# Minibinder mutations against a cyanobacterial glutamate–cysteine ligase

The target is glutamate–cysteine ligase from Cyanobacteriota, and the sequence used may represent one domain of the enzyme. Its binding site combines an accessible β-strand edge with a largely hydrophobic surface formed by a helix and nearby strands and loops.

Target sequence: MTFRFGLEHEVAFLKADRSFADFSNTTFADWDAIIQALPSYPEDHLSLRSGDLGIRSKRWYIEGFERFSCQGKFLDCVPKGIEIRTTLQTTVAGVISELETSFEQLCRAAQPYGFRPILTSFNPQRSVYLPHPPLNTYEQALFNRSPEEQTELLAMVTYGPDLNLSWPVCPCQS

Starting binder, 65 residues: MKTIDYPIKVRLNFPDDADDDVKKELFEMALEFVIAIIKFALRFLKRNDDDDDDDDELRPFITVF

Co-folded model of the target and the binder:
């Protein structure tokens, strides 16, 4: 039995003027332009959720806080940055090699737009994200469904790797 | 010099009836991963360091769910 695993890394950025890039000084279009300059693979689009808008791929994901109308219609994504998601592999060294390559690709793709990846745990300029306009009744109901969803505002100011390991289901049949 | 807090979130998923060997193997793989992630972060910081960042210290911390 061979395990398959991957790694997600929420990437923080500095802008050319050395300000921290976050929800207050970037747009979804800024991040989308960077992603358009990155390699795209057909298989990366197979697992995208129906609520995702714009070009989102498995390897280059625009992280943000999604806004909805009172009727539950998707309106906008307030972005915080880009998340790298590696492919599933069978070795730790392979995943880390891919992550390193992905960071190098992201550095090169972001440079013409004045963005540079950095490592940090949290937004040094903001300790909280307060939605504006405030959450409507639909959004409040969605936010109150679970403790995990209630951390989505905190997630707007935090960064770093996320390792999710699952015991594989045996694929052999006979 | 500055200290960089580097959070490493770890979630381990196994069946409710998983035996100790399964849990041990998954934990050992997670440990190998964490070490490799820390080494990556150190390489990234060294490669992208300017003069005034020469002595940056990485302070990894692990959250397990």

In the starting design, a binder strand pairs with the target's backbone from Pro161 to Trp167, while a binder helix lies across the adjacent surface. All structures and binding outcomes here come from computation rather than experiment. Each candidate is made by mutating the reference, the best binder so far, and is compared with it.

1. Glutamate 32 to arginine, arginine 43 to alanine and leucine 45 to methionine give a candidate whose affinity is estimated to be lower than the reference's. Binder Ala43 cannot keep the salt bridge to target Glu100, and binder Arg47 loses its bridge to that residue too. Arg32 only grazes target Val92, while Met45 retains contact with target Leu119. Lost charge pairing is a plausible cause, though no mutation is isolated.

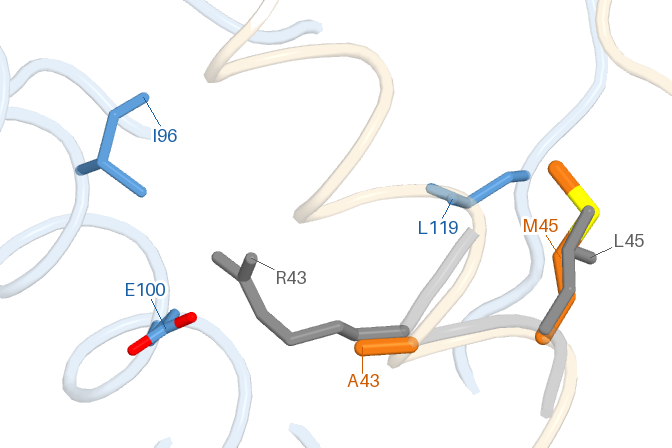
Leucine 45 to methionine and arginine 43 to alanine, with old side chains gray, new ones orange, and target Ile96, Glu100 and Leu119 blue. These views use one predicted model apiece and draw its polar contacts as dashes; a bond that most other predictions lack is treated as absent in the text.

2. Predicted affinity after isoleucine 8 to lysine, proline 15 to tyrosine and phenylalanine 33 to tryptophan is greatly reduced. In the reference, binder Ile8 meets target Pro161, Pro15 meets target Trp167, and Phe33 nestles among target Phe5, Val92, Val95, Ile96, Leu163 and Leu165. Tryptophan may overfill that pocket, but the candidate cannot be placed reliably and any of the mutations could contribute.

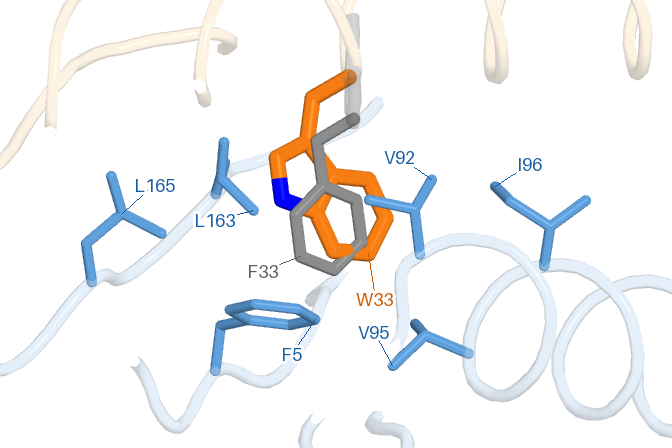
Phenylalanine 33 to tryptophan, with target Phe5, Val92, Val95, Ile96, Leu163 and Leu165.

3. For the isoleucine 37 to arginine candidate, modelled affinity falls sharply relative to the reference. Ile37, on the binder helix, originally rests against target Leu7 and Pro161. With arginine there is no dependable model of the complex, probably because a long, charged side chain suits this nonpolar spot poorly.

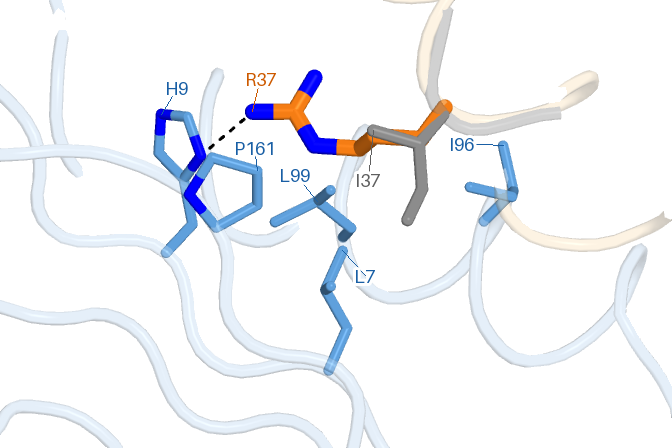
Isoleucine 37 to arginine, with target Leu7, His9, Ile96, Leu99 and Pro161.

4. The computed verdict on tyrosine 6 to phenylalanine, leucine 12 to phenylalanine and glutamate 25 to aspartate is much worse binding. In the reference, binder Tyr6 hydrogen-bonds to target His9, Leu12 touches target Leu165, and Glu25 lies against target Phe3 and Trp167. The mutations remove a hydroxyl, add bulk and shorten a side chain, respectively. The resulting pose is too uncertain to show which matters.

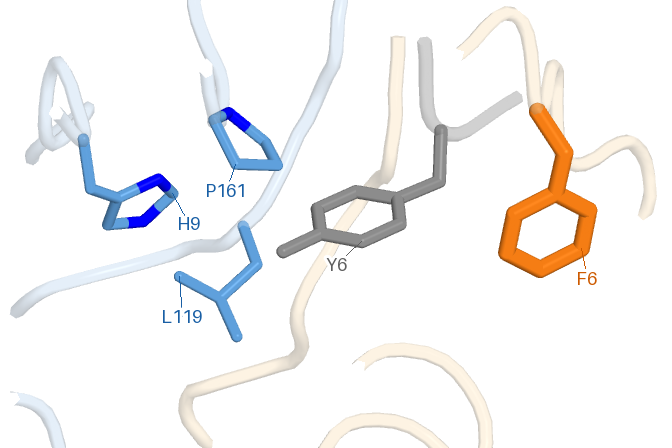
Tyrosine 6 to phenylalanine, with target His9, Leu119 and Pro161.

5. Predicted affinity following phenylalanine 40 to lysine turns out far lower. The binder's Phe40 ring covers Leu99, Glu100 and Phe103 on the target helix, and no convincing bound arrangement emerges with lysine. Although lysine could in principle pair with target Glu100, a broad nonpolar face appears to matter more here.

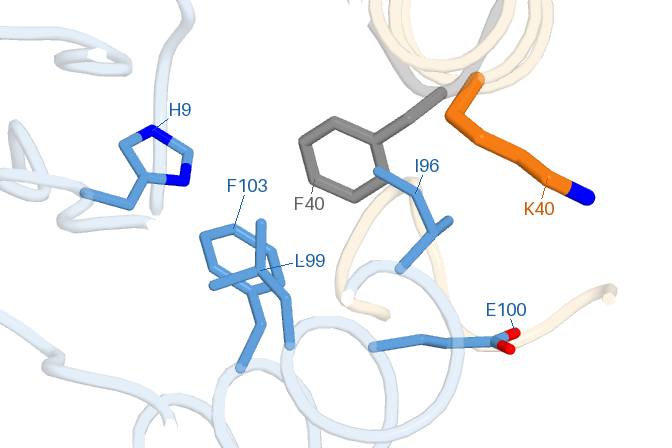
Phenylalanine 40 to lysine, with target Leu99, Glu100 and Phe103.

6. With isoleucine 8 to tryptophan, valine 22 to isoleucine and phenylalanine 44 to tyrosine, affinity is estimated to be far below the reference's. Beforehand, binder Ile8 touches target Pro161, Val22 touches target Trp167, and Phe44 sits among target Phe103, Pro117, Ile118 and Leu119. Every replacement is larger, so crowding is possible, but there is no trustworthy pose to confirm it.

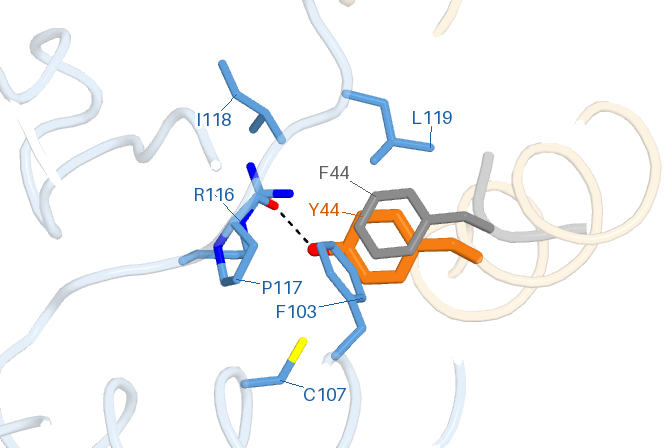
Phenylalanine 44 to tyrosine, with target Phe103, Pro117, Ile118 and Leu119.

7. Expected affinity after isoleucine 37 to phenylalanine, phenylalanine 40 to leucine and arginine 47 to lysine is reduced. Binder Phe37 trades target Leu7 for His9, Ile96 and Leu99, Leu40 loses target Phe103, and Lys47 gives up the salt bridges to target Glu100 and Glu104. The binder shifts, breaking the backbone hydrogen bond from its Asp5 to target Ser121. New contacts, including a salt bridge from binder Arg59 to target Glu100, apparently do not compensate.

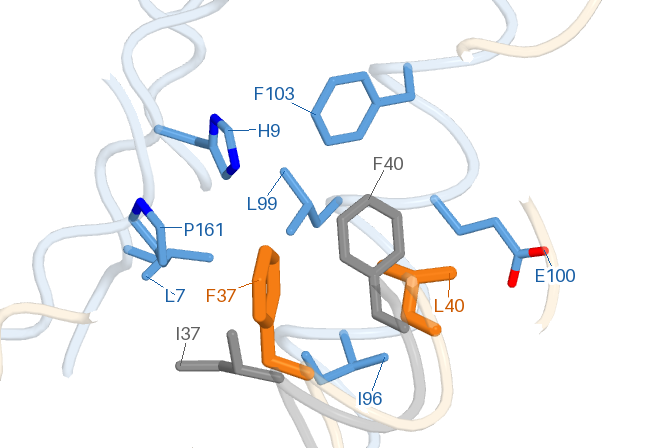
Phenylalanine 40 to leucine and isoleucine 37 to phenylalanine, with target Leu7, Ile96, Leu99, Phe103 and Pro161.

8. For aspartate 5 to glutamate, isoleucine 8 to phenylalanine and arginine 11 to alanine, computed affinity falls steeply. Binder Glu5 loses the backbone hydrogen bond to target Ser121, and binder Leu26 leaves target Leu165. Yet Phe8 still meets target Pro161, and Ala11 keeps its backbone pairing with target Leu163 and Leu165. These modest changes do not fully explain so large a drop.

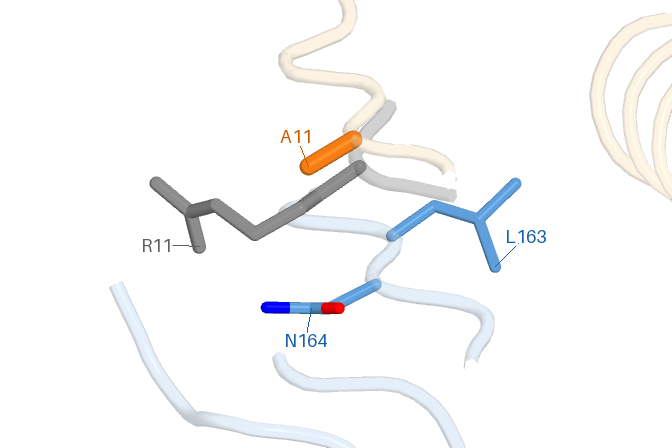
Arginine 11 to alanine, with target Leu163 and Asn164.

9. The verdict on phenylalanine 40 to leucine alone is much weaker predicted binding. Leucine keeps target Leu99 and Glu100 and gains Ile96, but no longer reaches Phe103. Binder Phe44 also loses target Pro117 and Ile118, and binder Asp5 loses its hydrogen bond to target Ser121. Hydrophobicity alone seems insufficient, and the ring may help seat its neighbours.

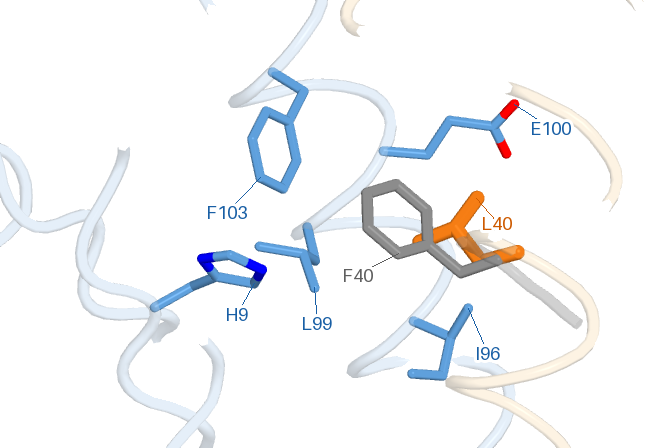
Phenylalanine 40 to leucine, with target Ile96, Leu99, Glu100 and Phe103.

10. Modelled affinity following lysine 9 to tyrosine turns out about the same. Either residue on the binder strand lies against target Asp162 and makes backbone hydrogen bonds with target Pro161 and Leu163, suggesting that this position works mainly through its backbone. Binder Leu26 loses contact with target Leu165 at no evident cost. The mutation is not carried forward.

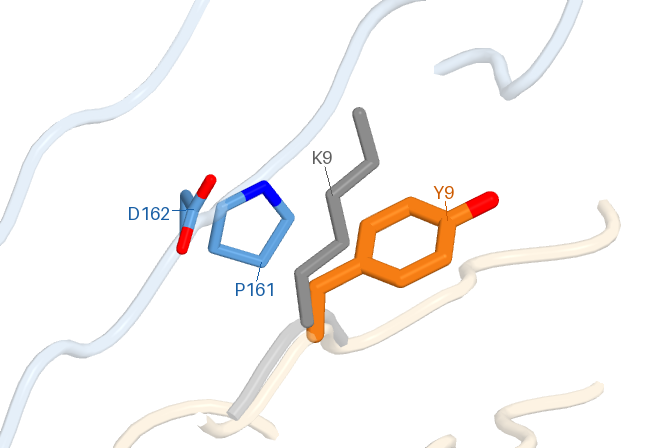
Lysine 9 to tyrosine, with target Pro161 and Asp162.

11. The phenylalanine 44 to arginine candidate's affinity is estimated to be lower than the reference's. Arginine retains target Phe103 and Leu119 and adds a salt bridge to target Glu104, but gives up the ring's contacts with Pro117 and Ile118. Binder Tyr6 and Leu45 also come away from target Leu119. The new charge pair seems worth less than the hydrophobic packing it replaces.

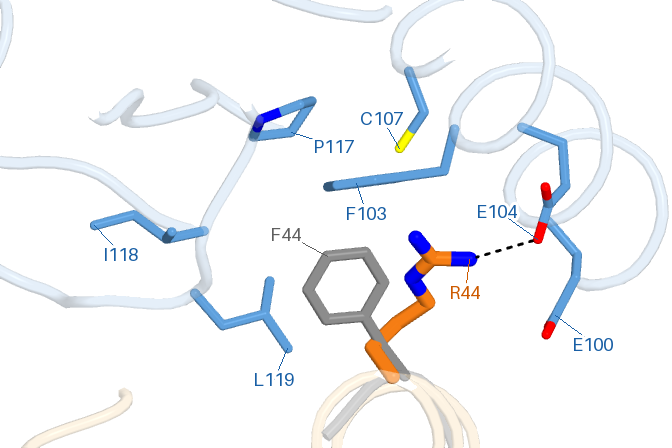
Phenylalanine 44 to arginine, with target Phe103, Glu104, Pro117, Ile118 and Leu119.

12. Predicted affinity after isoleucine 8 to aspartate is greatly reduced. Binder Ile8 lies against target Pro161 in the reference, whereas the candidate has no reliable placement. Aspartate brings charge to a nonpolar contact and favors β-strands less than isoleucine does, either of which could undermine the pairing.

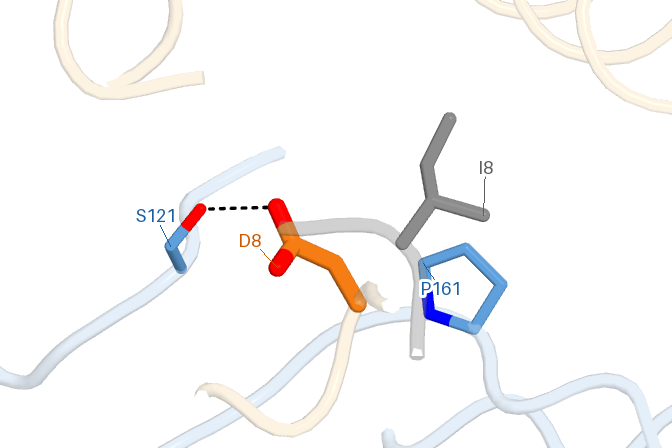
Isoleucine 8 to aspartate, with target Ser121 and Pro161.

13. For the proline 7 to asparagine candidate, computed affinity rises relative to the reference. Binder Pro7 simply leans on target Ser121. Asn7 keeps that contact, adds a backbone hydrogen bond to the same residue and touches target Phe122. Unlike proline, asparagine has a backbone NH and can extend more freely, which may help the strand fit this target loop. This candidate becomes the reference.

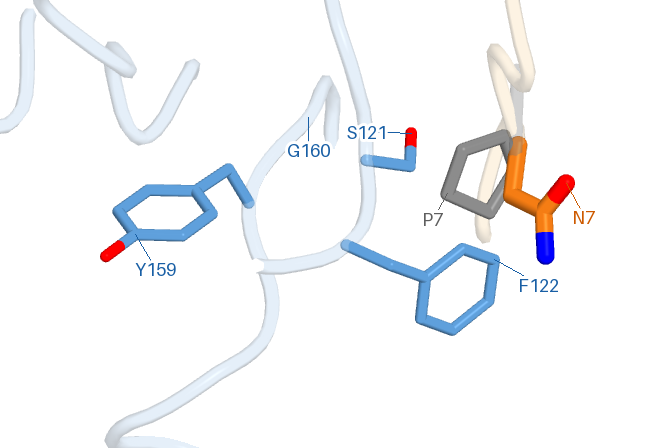
Proline 7 to asparagine, with target Ser121, Phe122, Tyr159 and Gly160.

14. The modelled verdict on asparagine 13 to tyrosine, isoleucine 37 to alanine and phenylalanine 44 to tyrosine is much worse binding. Binder Tyr13 loses hydrogen bonds to target Asn164, Ser166 and Trp167. Ala37 leaves target Leu7 and Pro161 and only brushes Ile96, while Tyr44 loses target Pro117 and Ile118. Losses along both strand and helix probably outweigh a new salt bridge from binder Arg11 to target Asp162.

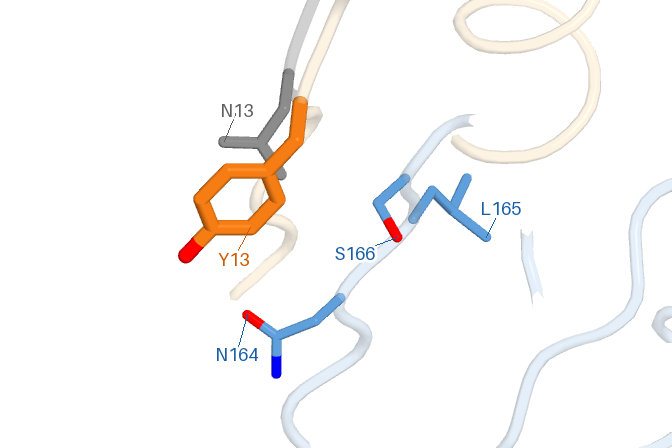
Asparagine 13 to tyrosine, with target Asn164, Leu165 and Ser166.

15. Predicted affinity following arginine 11 to tyrosine, methionine 29 to glutamate and arginine 47 to lysine turns out higher. Binder Tyr11 preserves the backbone pairing and covers target Asp162 as well as Asn164. Glu29 keeps methionine's contacts with target Phe3 and Phe5, while Lys47 drops the salt bridge to target Glu104. Elsewhere, binder Ile8, Pro15 and Phe33 gain target Leu163, Val169 and Leu7, respectively, though other contacts lapse, including binder Asn13's hydrogen bond to target Asn164. Broader packing along the strand may help, but no single mutation can take the credit. All three join Asn7 in the new reference.

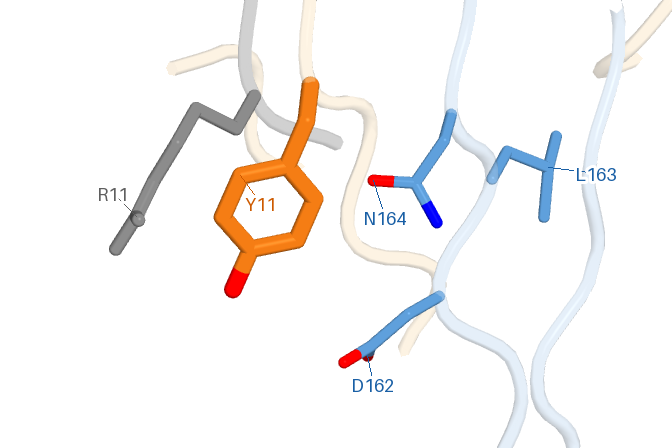
Arginine 11 to tyrosine, with target Asp162, Leu163 and Asn164.

16. The phenylalanine 40 to tryptophan candidate's affinity is estimated to be below the reference's. Tryptophan retains target Leu99, Glu100 and Phe103 and also reaches Leu119, while nearby binder Ile37 exchanges target Pro161 for Leu7. The larger ring may disturb the surrounding fit despite its added reach.

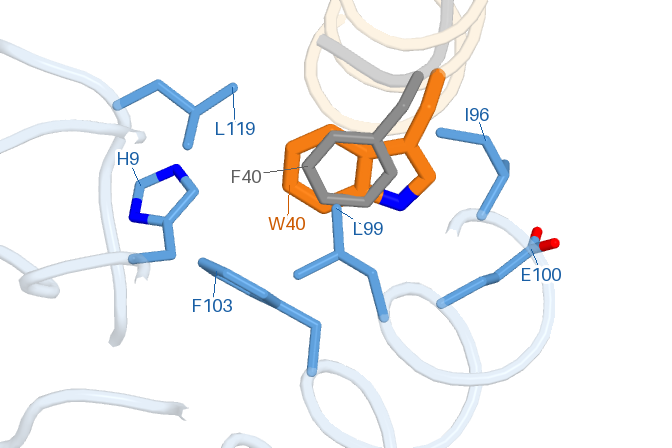
Phenylalanine 40 to tryptophan, with target Leu99, Glu100, Phe103 and Leu119.

The best design overall is candidate 15, which is predicted to bind far better than the starting design and has a confidently modelled interface. It carries proline 7 to asparagine, arginine 11 to tyrosine, methionine 29 to glutamate and arginine 47 to lysine.

Final binder: MKTIDYNIKVYLNFPDDADDDVKKELFEEALEFVIAIIKFALRFLKKNDDDDDDDDELRPFITVF

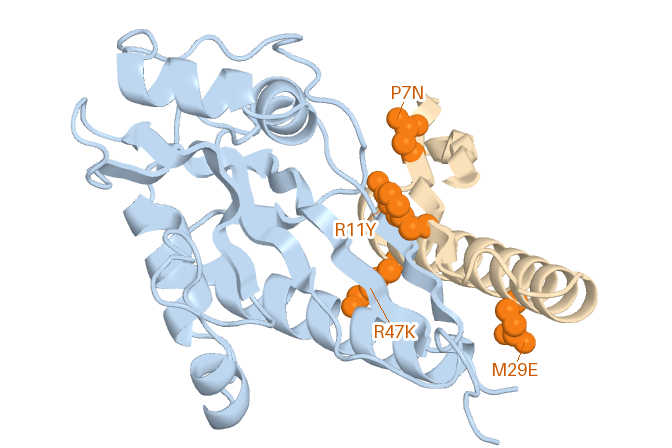
The whole final complex, with the target pale blue, the binder pale orange and side chains that differ from the start as orange spheres.

Against this target, the predictions favor a binder strand that pairs through positions 9, 11 and 13 with the target's strand edge and hydrogen-bonds to target Ser121 through positions 5 and 7. On that binder strand, they prefer asparagine to proline at 7 and nonpolar isoleucine to aspartate at 8, while 9 accepts lysine or tyrosine. Tyr6, Tyr11 and Asn13 also appear suitable, although their support comes only from combined mutations.

On the binder helix, the predictions favor closely fitted hydrophobic side chains: Phe33 in the pocket between the target's helix and strands, Ile37 beside target Pro161, and Phe40 and Phe44 around target Phe103. The evidence is clearest at position 40, where phenylalanine outperforms smaller, larger and charged replacements. Binder Arg43's salt bridge to target Glu100 may be worth keeping, whereas the best design does without one at 47. The main changes to avoid are charge at binder positions 8, 37, 40 or 44 and a different side-chain size at 40.